Substitutions in a nanobody against ribosomal protein bS6

The target is bS6, a protein of the small ribosomal subunit, from an unclassified Candidatus Pelagibacter.

Target sequence: MKLYEHTIITKPNLTKSQLEEVHNSLKSLIEKNSGKIIKIEEWGMLNFSQPIKKTKKGFYSHLKIECPGENILELEKNESINSSILRFLTVKVKKHDLESNYFTLKNPQEGLTNKTKDNETK

Starting nanobody: QVQLQESGGGLVQAGGSLRLSCAASGSIVSNFRPGWYRQAPGKQRELVAVILGAIPSSADSVKGRFTISRDNAKNTVYLQMDSLRPEDTAVYYCNAYEVFRNGENYWGQGTQVTVSS

Backbone model:
Amino acid sequence: MKLYEHTIITKPNLTKSQLEEVHNSLKSLIEKNSGKIIKIEEWGMLNFSQPIKKTKKGFYSHLKIECPGENILELEKNESINSSILRFLTVKVKKHDLESNYFTLKNPQEGLTNKTKDNETK
Amino acid sequence: QVQLQESGGGLVQAGGSLRLSCAASGSIVSNFRPGWYRQAPGKQRELVAVILGAIPSSADSVKGRFTISRDNAKNTVYLQMDSLRPEDTAVYYCNAYEVFRNGENYWGQGTQVTVSS
């Protein structure tokens, strides 16, 4: 088991439900080989300096993962064919920073109306 | 060991410009998500701009006014700050996330930016 930090950028027009579907599909791929997603940081909507696929912004999600390395290969293969995902990047790390909150924008799920914010930083 | 040093802060009139620099002392082998953050008095540190996967991005609060860039040959990350406003007054921190050696976050000590009306 190794530690990975995986960041995805999704299309800005996903609904809350569609974003949750993306996250759940990634979770299922990781859990398939006894991996786990330790934390998801939703960084929220950020504005690109240059458009990506004619899109000026995207929703950033950052996943802190513990899994075998082959899980990451399968994850990235799946993401490369997912039309909701604009970009992804994985790095191997020795340690996850689970305590910091300043990588996350305030109210990262703007446009997502069904989630409570009371438990978000815990 | 890697240490980050911010520079370029100071006092500036509203509407003015500043360019912040973040130089690494020592050698950063890679910097996965170079970023600029700021903290105003009484507020939480917040993301201003980041480069991820070669994509520079900025928060809505600085959209169109601040631009992050990097010069890998100099191990330096920049924040070009244009059309400055009094609400941009804060301590600005650079962050580097070194991934090839130890997977750790590195923070500078910060540089003060004060925008007068």

Every structure and every effect on binding described here comes from computation, not measurement. Residues are numbered sequentially along each chain, not by an antibody scheme, and belong to the binder unless marked as the target's.

The starting design lies across the target's strands. In CDR1, F32 rests on target L89 and V91, and R33 on target W43 and F103. CDR2 pairs with the target backbone through P56 and S58, while L52 and I55 supply nonpolar contacts. In CDR3, Y97 hydrogen-bonds to target E5. Framework residues Y37, R45 and W107 gather around target Y102. Each mutant is made from, and compared with, the baseline, meaning the best design so far.

1. P56->N + V99->Y leaves predicted binding about unchanged, and the starting design remains the baseline. N56 gives up proline's packing against target S49 but keeps the backbone hydrogen bonds, which need no particular side chain. Y99 touches target V91 as valine does. Elsewhere, F32 loses target L89 and V91 while L52 picks up target L89, so gains and losses may offset each other.

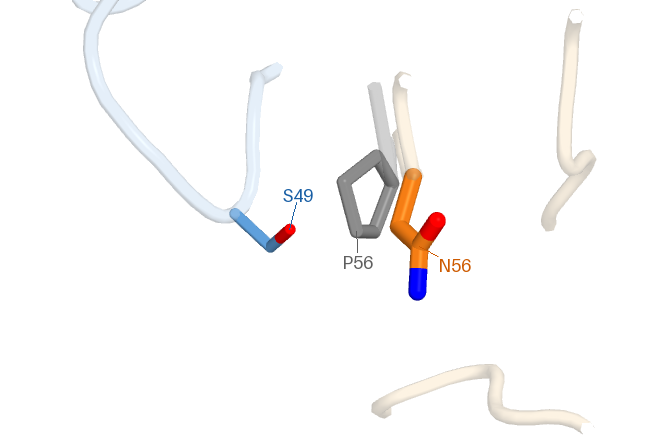
P56->N beside target S49, with the old side chain gray, the new one orange and the target blue. These views use one predicted model apiece and draw its polar contacts as dashes; the text follows the consensus of the predictions, so the two can differ.

2. I55->M + N102->W brings a large predicted loss. In the baseline, I55 nestles against target F48, I52 and R87, while N102 only grazes target K94. The mutant cannot be placed reliably on the target. Flexible methionine may fit less well than branched isoleucine, or tryptophan may be too bulky.

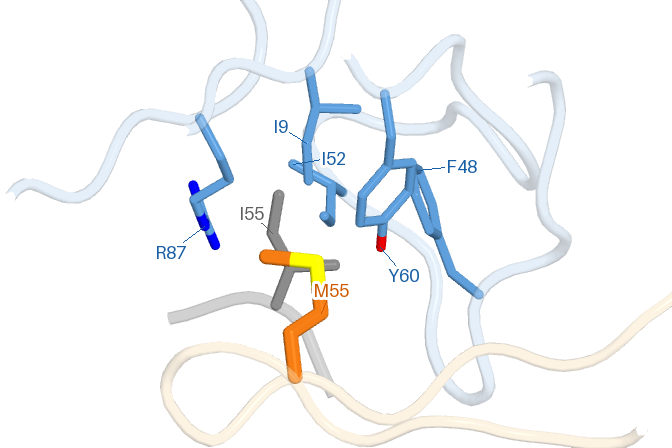
I55->M among target I9, F48, I52, Y60 and R87.

3. R33->K + V99->P is predicted to destabilize the complex greatly, and no dependable structure results. Besides lying against aromatic rings, R33 hydrogen-bonds to target H62, and lysine keeps the charge without the flat guanidinium group suited to both jobs. Proline replaces a valine that touches target V91 and restricts the CDR3 backbone. Either change could be responsible.

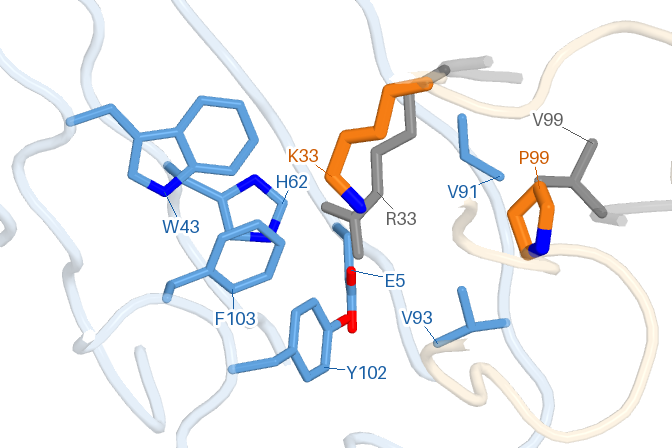
R33->K + V99->P, with target W43, H62, V91 and F103 among the neighbors.

4. P56->H + S58->Y gives a predicted loss. Both positions keep their backbone hydrogen bonds, to target S49 and N47 respectively, and L52 gains target L89. Proline's packing on target S49 disappears, but that also happens in mutant 1 at no net cost, so the contacts do not readily explain the result.

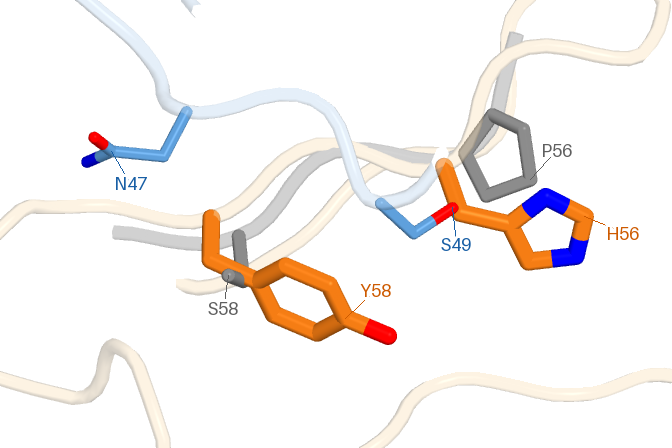
P56->H + S58->Y alongside target N47 and S49.

5. With S57->K + N102->A, the predicted loss is large and the binding arrangement becomes uncertain. S57 hydrogen-bonds to target Y60 from between the two residues that pair with the target backbone. A long, charged lysine plausibly lacks room there, although the change at peripheral N102 may also count.

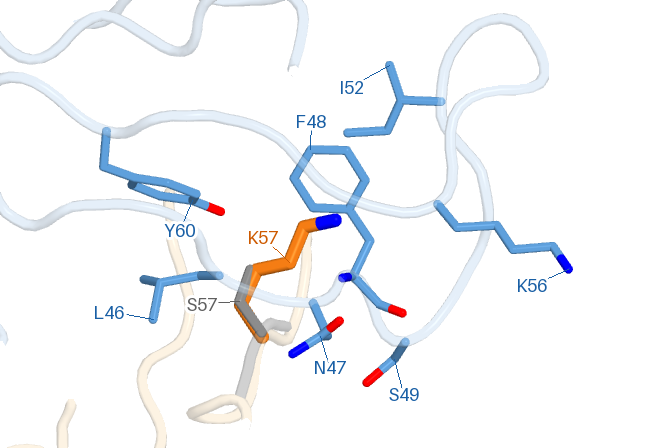
S57->K overlaid on the baseline pose, near target L46, F48 and Y60.

6. S57->N + N102->S is predicted to destabilize the complex severely, leaving no trustworthy model of the new contacts. Asparagine could in principle replace serine's hydrogen bond to target Y60, but it is larger. Together with mutant 5, this suggests a size limit at position 57, though both mutants also alter N102.

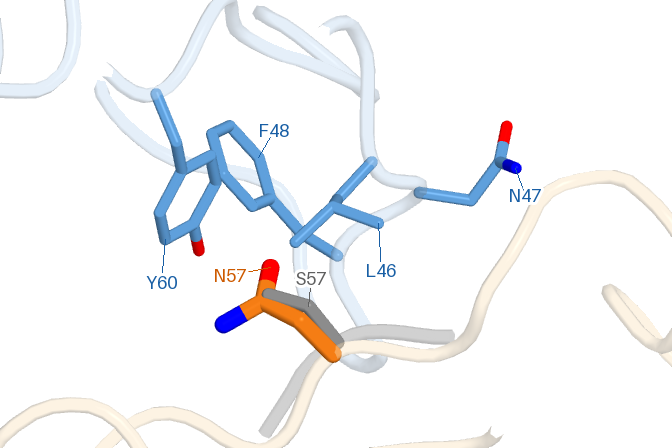
S57->N superimposed on the baseline pose, with target L46, N47, F48 and Y60.

7. L52->D + N102->S produces a large predicted loss, with no convincing placement of the binder. L52 in CDR2 ordinarily lies against target T7 and Y60. Aspartate would bring a charge into this packed site, and stripping water from a carboxylate is costly. The share due to N102->S is unknown.

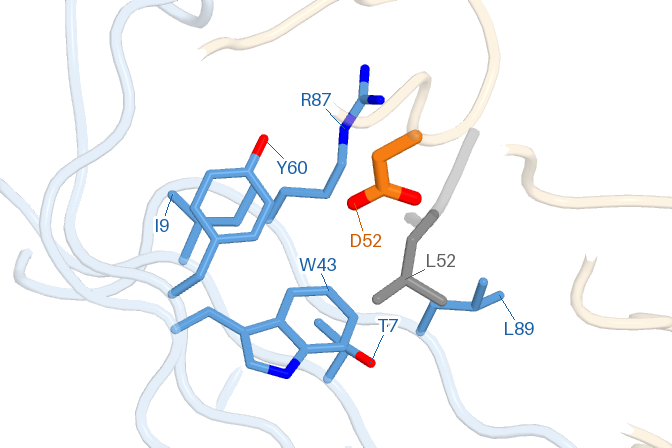
L52->D facing target T7, W43, Y60 and L89.

8. For S58->Y + V99->I, the prediction is a large loss and an unresolved binding mode. In the baseline, S58 pairs with target N47 and V99 touches target V91. Isoleucine adds just one carbon, and S58->Y also features in mutant 4, so suspicion leans toward the tyrosine. Yet the backbone pairing survives in that mutant, leaving the size of this loss unexplained.

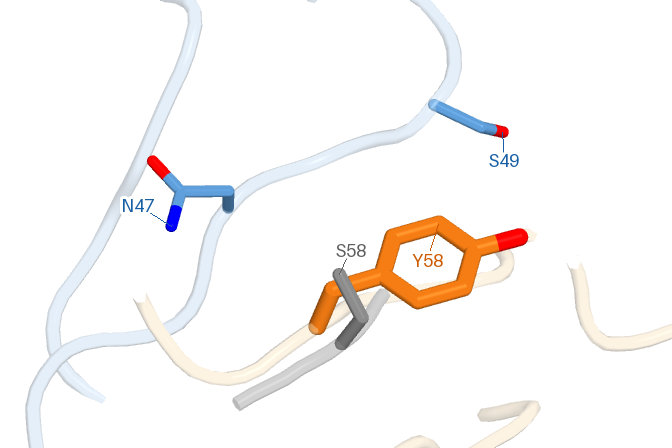
S58->Y next to target N47 and S49.

9. F32->Y + I55->G is predicted to destabilize the complex sharply, and its geometry is uncertain. Tyrosine adds only a hydroxyl to the ring covering target L89 and V91. Glycine removes the whole side chain that meets target F48, I52 and R87 and makes CDR2 more flexible, so it seems the likelier cause.

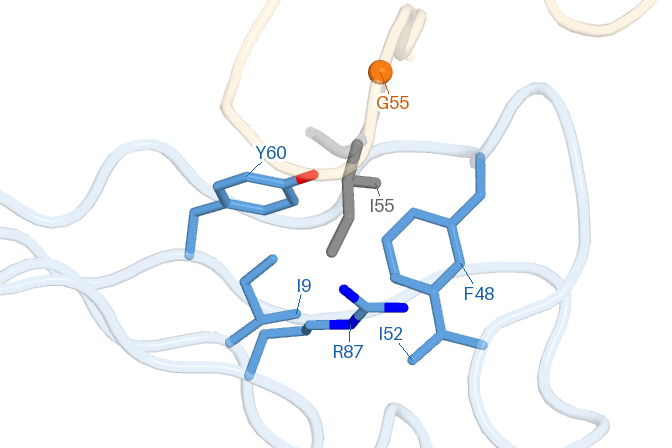
I55->G amid target I9, F48, I52, Y60 and R87.

10. S58->Y + N102->S leads to a large predicted loss, without a reliable structure to inspect. One substitution falls in the segment paired with target N47, the other at the rim near target K94. Each has appeared only in unfavorable pairs, so their effects cannot be separated. The baseline is still the starting design.

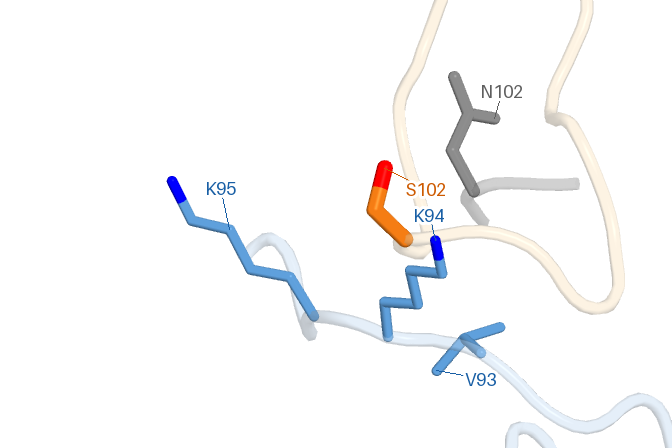
N102->S laid onto the baseline pose, near target V93, K94 and K95.

11. F32->Y + S57->A yields a predicted gain and becomes the baseline. Y32 keeps the ring's contacts with target L89 and V91 and adds a hydrogen bond to target E5. A57 trades the hydrogen bond to target Y60 for packing against target L46 and F48, and L52 gains target L89. Position 57 thus appears to need smallness more than polarity, although either substitution could supply the gain.

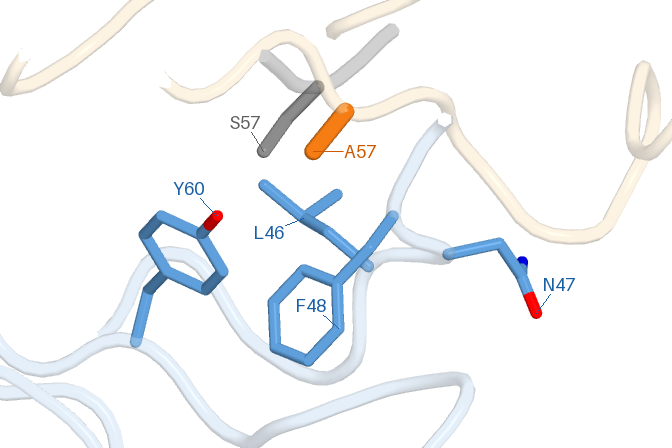
S57->A with target L46, N47, F48 and Y60.

12. L52->R + A59->M is predicted to destabilize the complex greatly relative to the new baseline, and no clear docking emerges. L52 now sits among target T7, W43, Y60 and L89, a largely nonpolar site that probably suits a long, charged arginine poorly. A59 only brushes target L46 and N47, but methionine could crowd them.

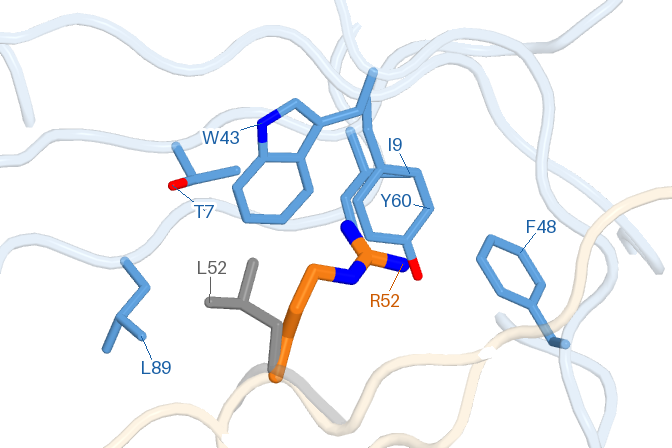
L52->R overlaid on the baseline pose, among target T7, W43, Y60 and L89.

13. L52->D + F100->L shows a large predicted loss. D52 touches and hydrogen-bonds to target T7 but loses leucine's contacts with target W43, Y60 and L89. Position 100 in CDR3 hardly reaches target K94 with either side chain. The likely lesson is that a new hydrogen bond does not repay the loss of broad nonpolar packing.

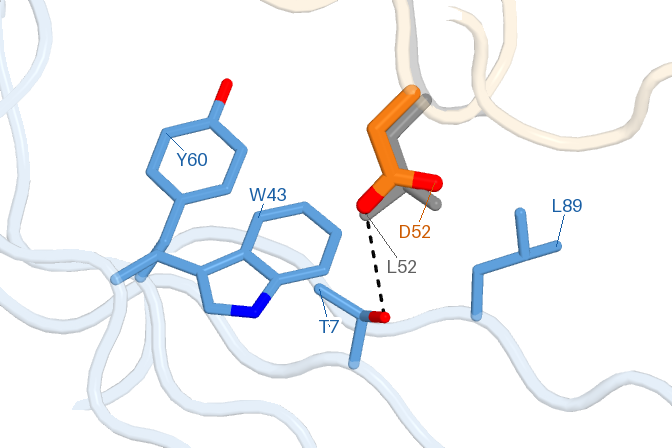
L52->D shown with target T7, W43, Y60 and L89.

14. Y32->R + L52->H carries a large predicted loss, and the binder's position is poorly defined. Arginine might seem a good partner for target E5, but it removes the ring lying on target L89 and V91. Histidine, like aspartate and arginine before it, puts a more polar group in leucine's site. Both changes may erode nonpolar packing.

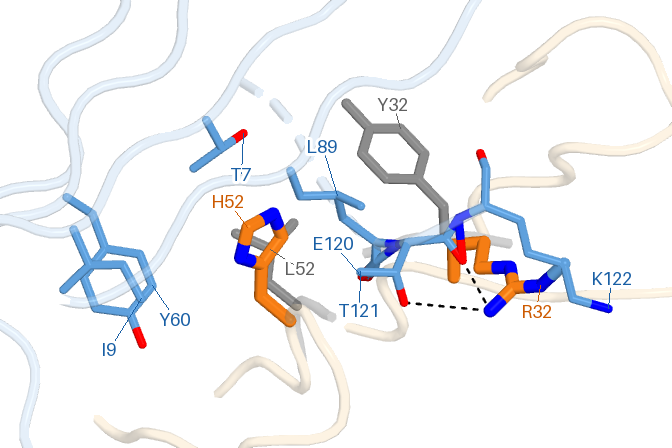
Y32->R + L52->H, with target residues including T7, I9, Y60 and L89.

15. A54->Q + V99->G is predicted to stabilize the complex, and both substitutions join Y32 and A57 in the baseline. G99 gives up valine's packing on target V91 and V93 and forms a backbone-to-backbone hydrogen bond with target K94. Elsewhere, R33 gains a salt bridge to target E5. Glycine's flexibility may let CDR3 settle closer to the target. Position 54 in CDR2 makes no lasting contact before or after, but an indirect contribution remains possible.

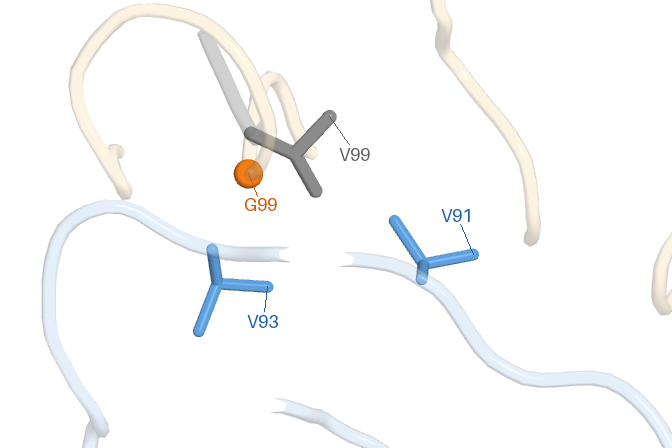
V99->G beside target V91 and V93.

16. Y32->D + G99->Y results in a large predicted loss. D32 still touches target V91 but loses target L89 and the hydrogen bond to target E5, whose negative charge may repel it. Y99 packs against target V91 and V93 at the expense of the backbone bond to target K94. Y99 is tolerated in mutant 1, but there it replaces valine, which has no such bond to lose, so both substitutions may matter here.

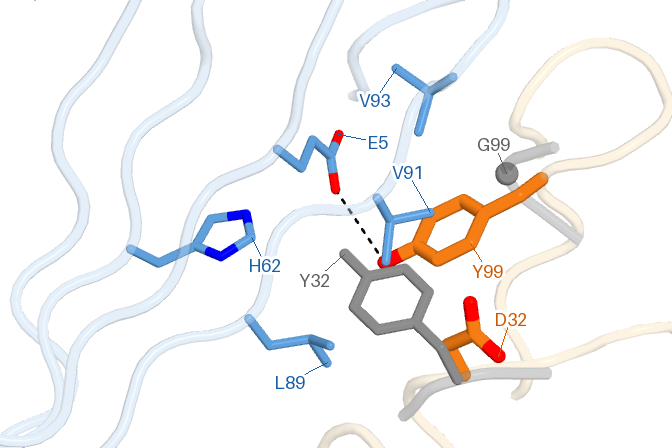
Y32->D + G99->Y near target E5, H62, L89, V91 and V93.

The best design overall is mutant 15, which carries F32->Y + A54->Q + S57->A + V99->G. It shows a large predicted gain over the start, and its interface is modelled with confidence.

Final nanobody: QVQLQESGGGLVQAGGSLRLSCAASGSIVSNYRPGWYRQAPGKQRELVAVILGQIPASADSVKGRFTISRDNAKNTVYLQMDSLRPEDTAVYYCNAYEGFRNGENYWGQGTQVTVSS

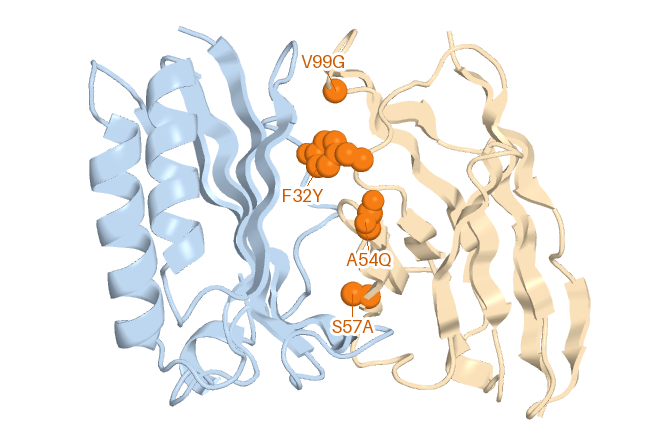
The whole final complex, with the target pale blue, the binder pale orange and the side chains that differ from the start as orange spheres.

Against this target, the predictions favor nonpolar packing combined with backbone pairing. In CDR2, that means leucine at 52 against target T7, W43, Y60 and L89, and isoleucine at 55 against target F48, I52 and R87. P56 and S58 bond to the backbone of target S49 and N47, with a small residue such as alanine between them. Framework Y37, R45 and W107 cover target Y102, though no mutant tests them.

The favored polar contacts center on target E5, which takes hydrogen bonds from Y32 and Y97 and a salt bridge from R33. Tyrosine suits position 32 apparently because it makes this bond while still covering target L89 and V91. In CDR3, glycine at 99 pairs with the backbone of target K94, and E104 forms a salt bridge with target K95.

The predictions disfavor designs with polar or charged residues at 52, a charge in place of the ring at 32, glycine or methionine at 55, larger side chains at 57 or tyrosine at 58. Every mutant that replaces N102 also fares badly, despite that residue's marginal contact. Because all substitutions come in pairs, each of these preferences is an inference, best supported where different pairings agree, as at position 52.